A minibinder against bacterial single-stranded DNA-binding protein

A phenylalanine sits on a beta strand of the single-stranded DNA-binding protein of Pseudomonadota, in a patch where leucine and valine side chains lie alongside glutamines and acidic residues. This patch is the site for a helical binder of 71 residues.

Target sequence: MGLNKFLFTGNLTRDAEIASTTGDRARALIRLAVNDVWTDEQGQRHERANFFNITVWGSDAENAAKYLGKGSLIFVEGRLASTEWEKDGEKRYGTDLVATQIQYVDTKKPGSDNA

Starting binder: SEEMLRESAREVRSIIYGVVRRARKKRSRAAIRRMERANFGLIGMVSRAGLLSGRSVRELRALVRREFAQV

Structure prediction before any mutation:
Amino acid sequence: MGLNKFLFTGNLTRDAEIASTTGDRARALIRLAVNDVWTDEQGQRHERANFFNITVWGSDAENAAKYLGKGSLIFVEGRLASTEWEKDGEKRYGTDLVATQIQYVDTKKPGSDNA
Amino acid sequence: SEEMLRESAREVRSIIYGVVRRARKKRSRAAIRRMERANFGLIGMVSRAGLLSGRSVRELRALVRREFAQV
């Protein structure tokens, strides 16, 4: 048994969107900006933004696409999954971040430009 | 380690205050209540990961209640 968990807090950089379905489960993509903040030994505060693509499945995917527009603030818990595919006869490897729970903290309507 | 637990508690507290600042700008009581519930959810998420002591959980939950009572 291994431990496999991520916890992020952050804002969507674009509207959540339904990805192409390849079976009976809906899939949505969330692009999330997550800030790292720390204080060094001299007491000086530092901040760095990281950007992550998060996959959401099923009814959670449908809800995310319906309610989470650009700028929405969420808390997300999930797992990392290794991925593997072939391109031009070559194996390729990646990592999916898969949400297992999402807290909708402060939502912005999808399609709300200037908001 | 105790240092990891203290750092996690500080991080969660900072996030809670950030959400409180957003909540003060909201007009909808339903939206404010959702933000409060989400902060309790965050505490639960971090606690389940083993990153908060029992004392910190109690203190952070009290913080959420106190701050949102003022919103």

All complexes described here are computed models, and all outcomes are predictions drawn from them rather than measurements.

The phenylalanine, Phe75, initially meets Ile15 from the binder's first helix and Ala38, Leu42 and Met45 from its second. The binder's Val19, Met35 and Ala38 cover target Val105. Salt bridges join binder Arg22 and Lys26 to target Asp106, and binder Arg48 to target Glu77. Every mutation is made in the binder, on the best design so far.

Round 1 combines Ile15Val, Met35Phe and Val46Ala. On the target, Ile15 touches Phe75, Met35 touches Val105 and Asp106, and Val46 touches Leu7. The computed result is weaker binding, and the starting design stays. Val15 and Phe35 keep the old partners, with Val15 adding target Thr9, but Ala46 scarcely reaches Leu7. Shortening two nonpolar side chains may loosen the packing, though no single mutation can be blamed.

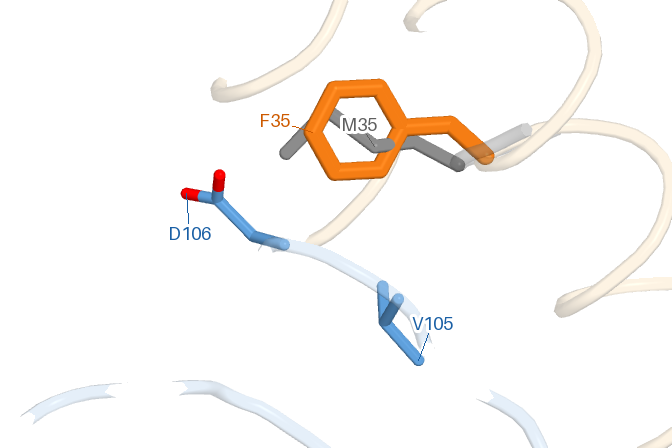
Met35Phe beside target Val105 and Asp106, with the old side chain gray, the new one orange and target residues blue. The close-ups each come from a single predicted structure, whose polar contacts are dashed; a bond that most other predictions lack is treated as absent in the text.

Round 2 makes Ala49Asn, at a second-helix position with no lasting target contact. With this mutation, binding should strengthen, and it is carried forward. Asn49 forms a hydrogen bond to target Glu77. The amide offers the carboxylate a donor that a methyl group lacks, which plausibly explains the gain.

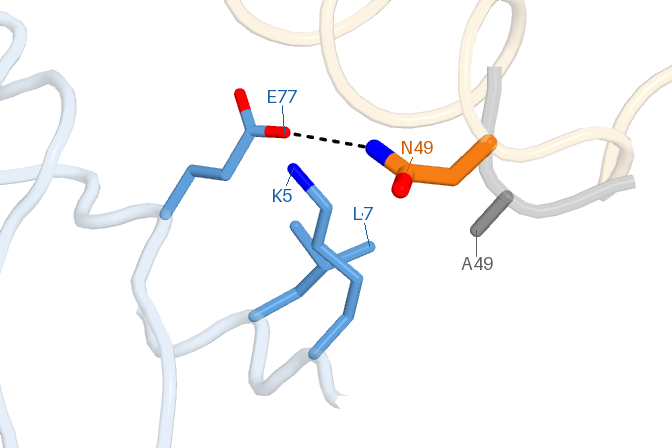
Ala49Asn with target Lys5, Leu7 and Glu77.

Round 3 tries Val19Tyr, where the valine rests on target Val105. The mutation is predicted to undermine the interaction severely and is dropped. The binder has no reliable placement in the model, so the contacts cannot say why the ring is unfavorable in this sequence.

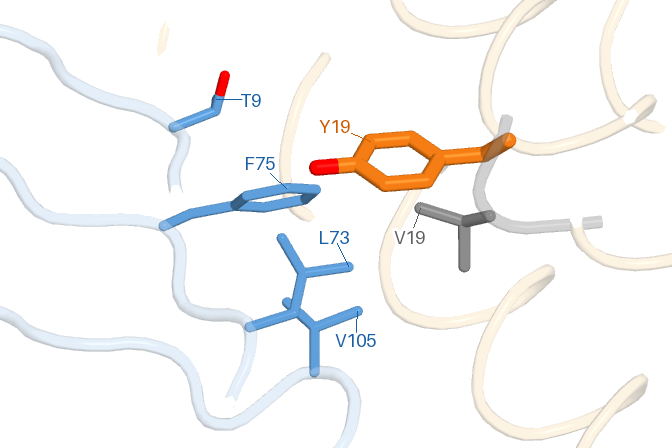
Val19Tyr with target Thr9, Leu73, Phe75 and Val105.

Round 4 makes Gly41Pro, at a glycine that grazes target Gln103. This binder is expected to fall far short of the best design so far and is discarded. No dependable pose emerges. Proline lacks a backbone amide hydrogen and probably distorts the second helix.

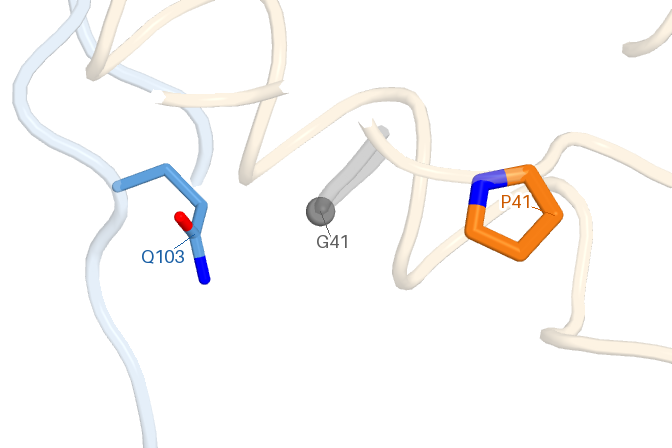
Gly41Pro laid onto the earlier design's pose, near target Gln103.

Round 5 changes the same glycine by Gly41Tyr. Swapping in tyrosine should leave binding about as strong, and glycine stays. Tyr41 hydrogen-bonds to target Gln101 and lies against Gln103, but binder Met45 loses Phe75 and Gln103, and binder Asn49 loses its hydrogen bond. The gains and losses appear to cancel.

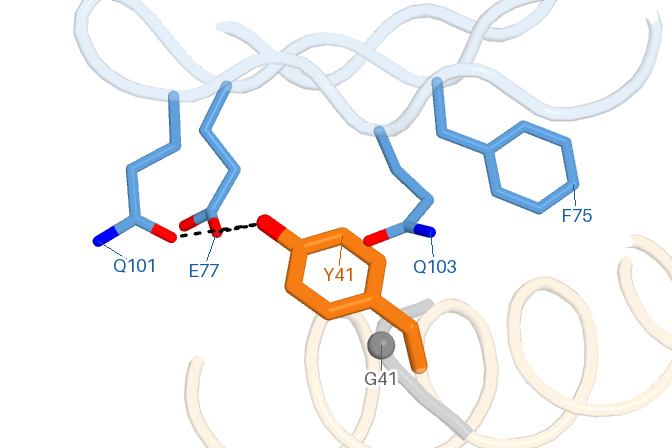
Gly41Tyr with target Phe75, Glu77, Gln101 and Gln103.

Round 6 makes Ala38Tyr, where the alanine now touches only target Val105. The prediction is a large loss of affinity, so alanine remains. Tyr38 spreads over target Gln103, Tyr104 and Val105, while binder Met35 leaves Val105 and binder Met45 leaves Gln103. The ring probably wedges apart surfaces that fit closely around a methyl group.

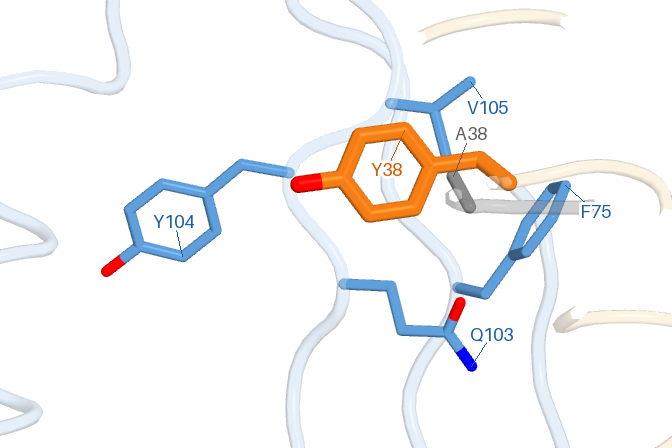
Ala38Tyr with target Phe75, Gln103, Tyr104 and Val105.

Round 7 pairs Val46Ile with Arg48Thr. Val46 now only brushes target Leu7, while Arg48 has its salt bridge to Glu77 and a hydrogen bond to target Gln101. Much weaker binding is computed, and neither is kept. The placement is uncertain, but a short, neutral threonine is unlikely to replace arginine's polar links. The larger isoleucine may also contribute.

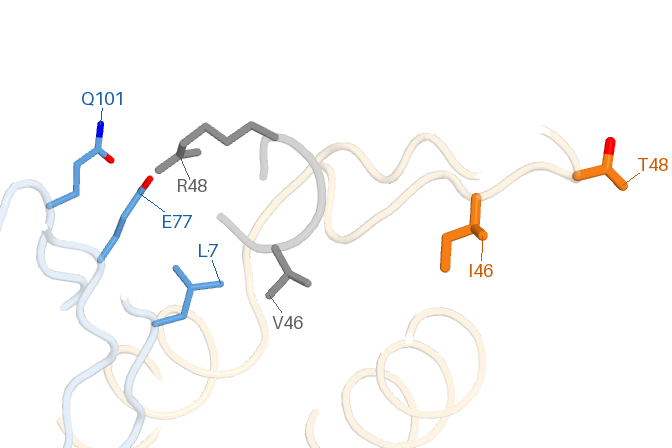
Arg48Thr and Val46Ile laid onto the earlier design's pose, with target Leu7, Glu77 and Gln101.

Round 8 combines Met45Tyr and Arg48Tyr. Met45 lies across target Phe75, Glu77, Gln101 and Gln103, sharing Glu77 and Gln101 with Arg48. When both become tyrosine, binding should weaken sharply, and the pair is set aside. The model gives no trustworthy pose. Added bulk, lost charge or both could be responsible.

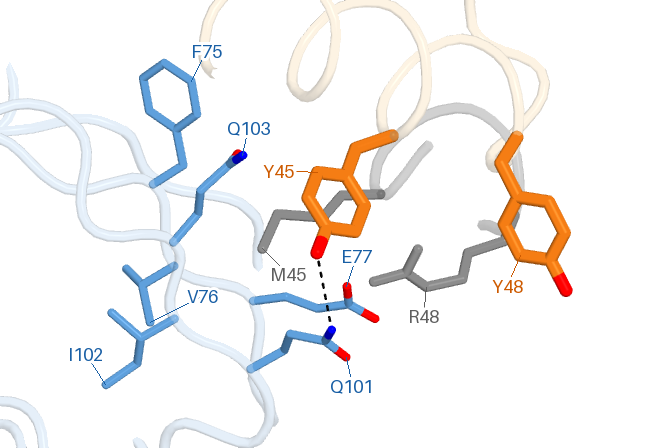
Met45Tyr and Arg48Tyr with target Phe75, Glu77, Gln101 and Gln103.

Round 9 applies Met45Tyr alone to that same patch. The modeled interaction is greatly undermined, and methionine stays. Tyr45 only skims target Leu7, Phe75 and Glu77, and binder Asn49 loses its hydrogen bond. A flexible methionine seems able to follow this surface where a rigid ring cannot, even with Arg48 intact.

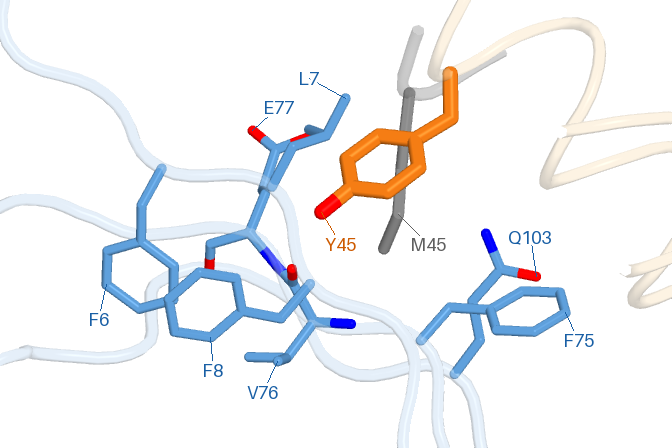
Met45Tyr with target Leu7, Phe75, Glu77 and Gln103.

Round 10 brings Lys26Leu, Met35Gln and Asn49Asp. Lys26, in a loop, pairs with target Asp106 and lies near target Lys108; Met35 covers Val105 and Asp106; Asn49 bonds to Glu77. This binder is predicted to trail the best design so far by a wide margin and is dropped. With no settled pose, the cause is open: the mutations remove a salt bridge, make a packing residue polar and put an acid beside an acid.

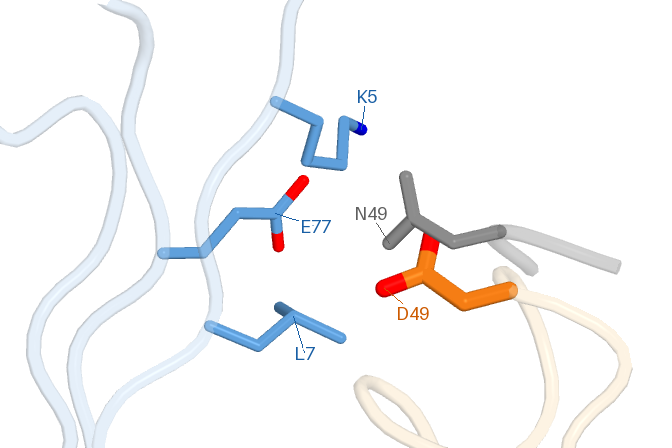
Asn49Asp with target Lys5, Leu7 and Glu77.

Round 11 makes Val19Gln, Lys26Gln and Asn49Tyr, at residues that meet target Val105, Asp106 and Glu77 respectively. Swapping these in should give a far weaker binder, and none is retained. The pose is again unresolved. Lost nonpolar packing, lost charge or a poorly fitting ring could each play a part.

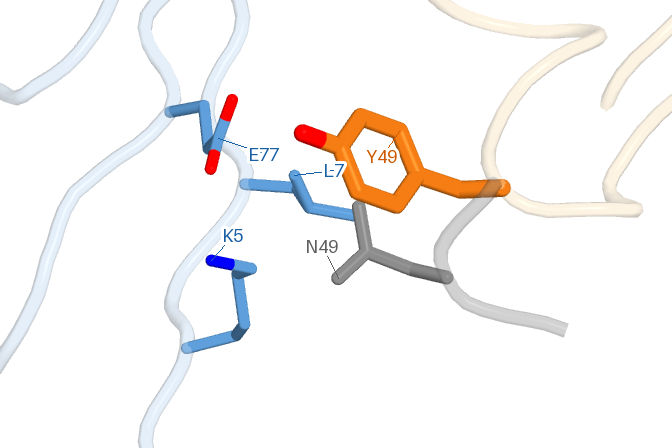
Asn49Tyr with target Lys5, Leu7 and Glu77.

Round 12 pairs Tyr17Arg with Leu42Ile. Tyr17 has no stable target contact, and Leu42 rests on Phe75. The pair is predicted to enhance affinity, and both are carried forward. Ile42 touches target Gln103 as well as Phe75, and binder Val46 now reaches Phe75 too, although binder Met35 loses Val105 and binder Asn49 its hydrogen bond. Better packing around the phenylalanine is a likely reason, but Arg17, which also lacks a target partner, could help indirectly.

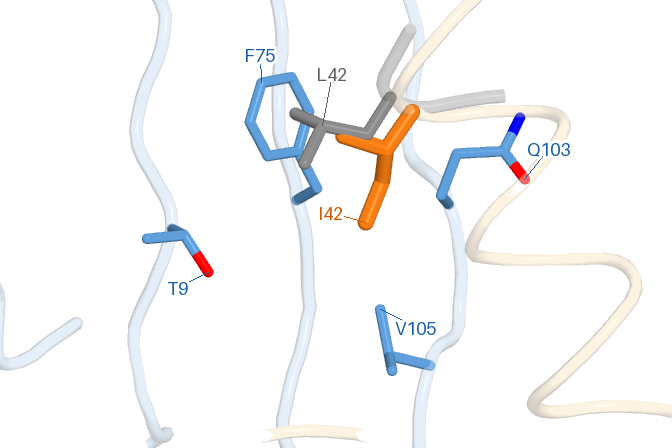
Leu42Ile with target Thr9, Phe75, Gln103 and Val105.

Round 13 combines Met4Leu, Phe40Leu and Gly44Pro, all at helical positions without persistent target contacts. Computed binding is much weaker, and the set is discarded. The new residues also stay off the target; binder Ile42 loses Gln103, while Asn49 regains Glu77. These shifts hardly explain the loss. Proline may strain the second helix, though its effect is not isolated.

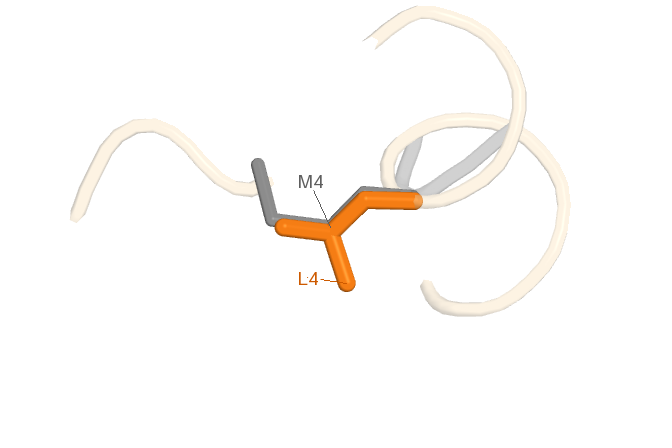
Met4Leu, with no target residue close enough to be drawn.

Round 14 makes Val19Tyr, Asn39Ser and Glu67Leu. Val19 still rests on target Val105, while the other two, in the second and third helices, have no regular target partner. With these applied, binding should strengthen, and all three are kept. Tyr19 covers target Leu73 and Val105 and hydrogen-bonds to Thr9. Binder Met35 regains Val105, and Ile15 leaves Phe75. A ring tipped with a hydroxyl suits this mixed surface, yet the same mutation fares badly in round 3. Its value apparently depends on the accompanying mutations, those of round 12, or both.

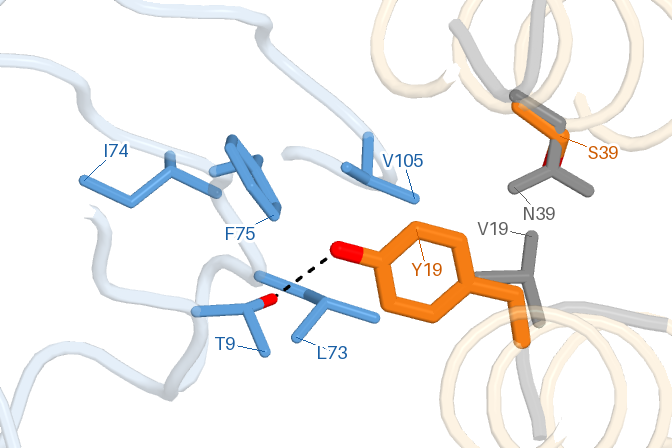
Val19Tyr and Asn39Ser with target Thr9, Leu73, Phe75 and Val105.

Round 15 introduces Ile15Arg, Ala38Lys and Ile42Arg. On the target, Ile15 now touches Thr9, Ala38 touches Gln103 and Val105, and Ile42 touches Phe75 and Gln103. Together they are expected to undermine the interaction severely, and they are dropped. No reliable complex results, probably because long, charged side chains are costly to bury against a largely nonpolar patch.

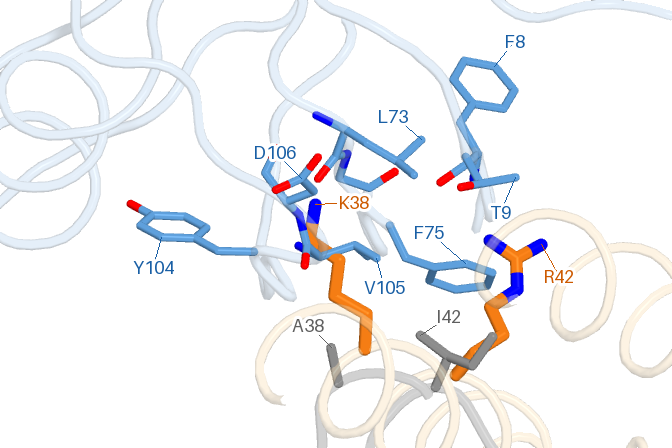
Ile42Arg and Ala38Lys laid onto the earlier design's pose, with target Thr9, Leu73, Phe75 and Val105.

Round 16 makes Tyr19Asp, replacing the ring that meets target Thr9, Leu73 and Val105. This variant is predicted to bind far less well than the best design so far, and tyrosine stays. The model cannot place it with confidence. Aspartate would plausibly leave the leucine and valine uncovered while setting a charge beside them.

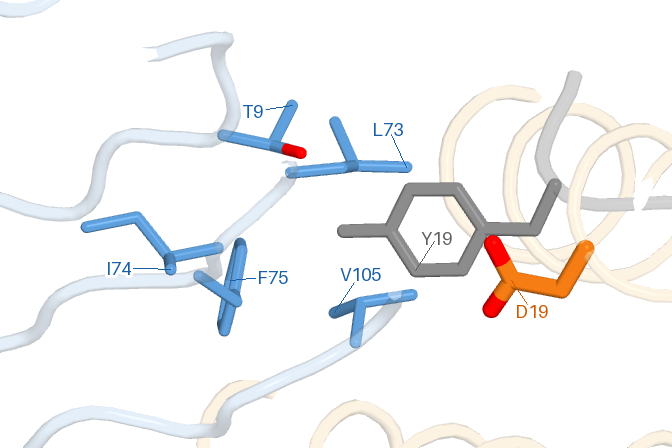
Tyr19Asp with target Thr9, Leu73, Phe75 and Val105.

Round 17 tries Lys26Phe, where the lysine lies against target Asp106 and forms a salt bridge with it. The swap should leave a weaker binder, and lysine is retained. Phe26 finds no lasting partner, which suggests that the charge pair matters even from a loop.

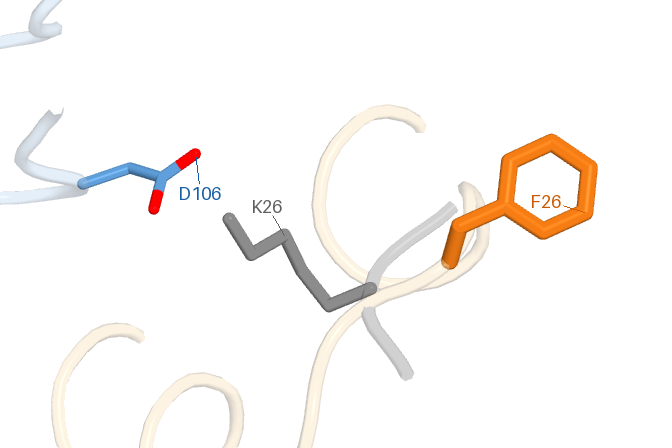
Lys26Phe with target Asp106.

The best design overall comes from round 14 and carries Tyr17Arg, Val19Tyr, Asn39Ser, Leu42Ile, Ala49Asn and Glu67Leu. It is predicted to bind far better than the start, and its interface is modeled with confidence.

Final binder: SEEMLRESAREVRSIIRGYVRRARKKRSRAAIRRMERASFGIIGMVSRNGLLSGRSVRELRALVRRLFAQV

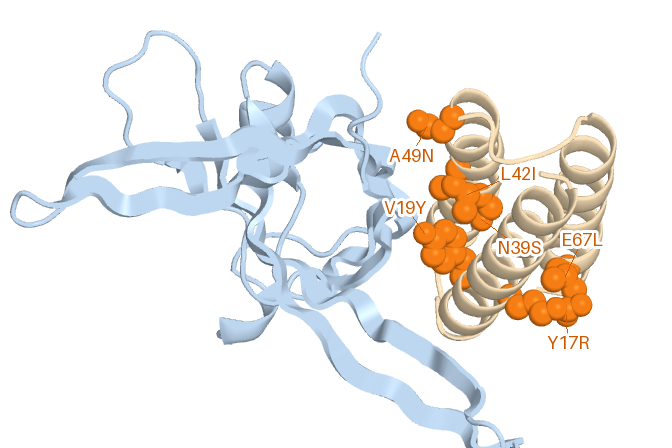
The whole final complex, with the target pale blue, the binder pale orange and side chains that differ from the start as orange spheres.

The predictions favor a binder that surrounds target Phe75 with nonpolar, nonaromatic side chains: Ile42, a flexible Met45 and Val46. Over target Val105 they favor Met35 and a small Ala38. In a suitable sequence background, binder Tyr19 extends this cover to Leu73 and bonds to Thr9. Around that core they favor basic residues, with Arg22 and Lys26 pairing with target Asp106, and Arg48 bonding to Gln101 near Glu77. Asparagine is favored over alanine at binder position 49, although its hydrogen bond does not persist in the final model.

The predictions count against tyrosine at binder positions 38 and 45, proline within the second helix, charges on the nonpolar patch and removal of the lysine facing Asp106. Less certainly, since these mutations come only in groups, they also count against replacing Arg48 or placing an acid opposite Glu77.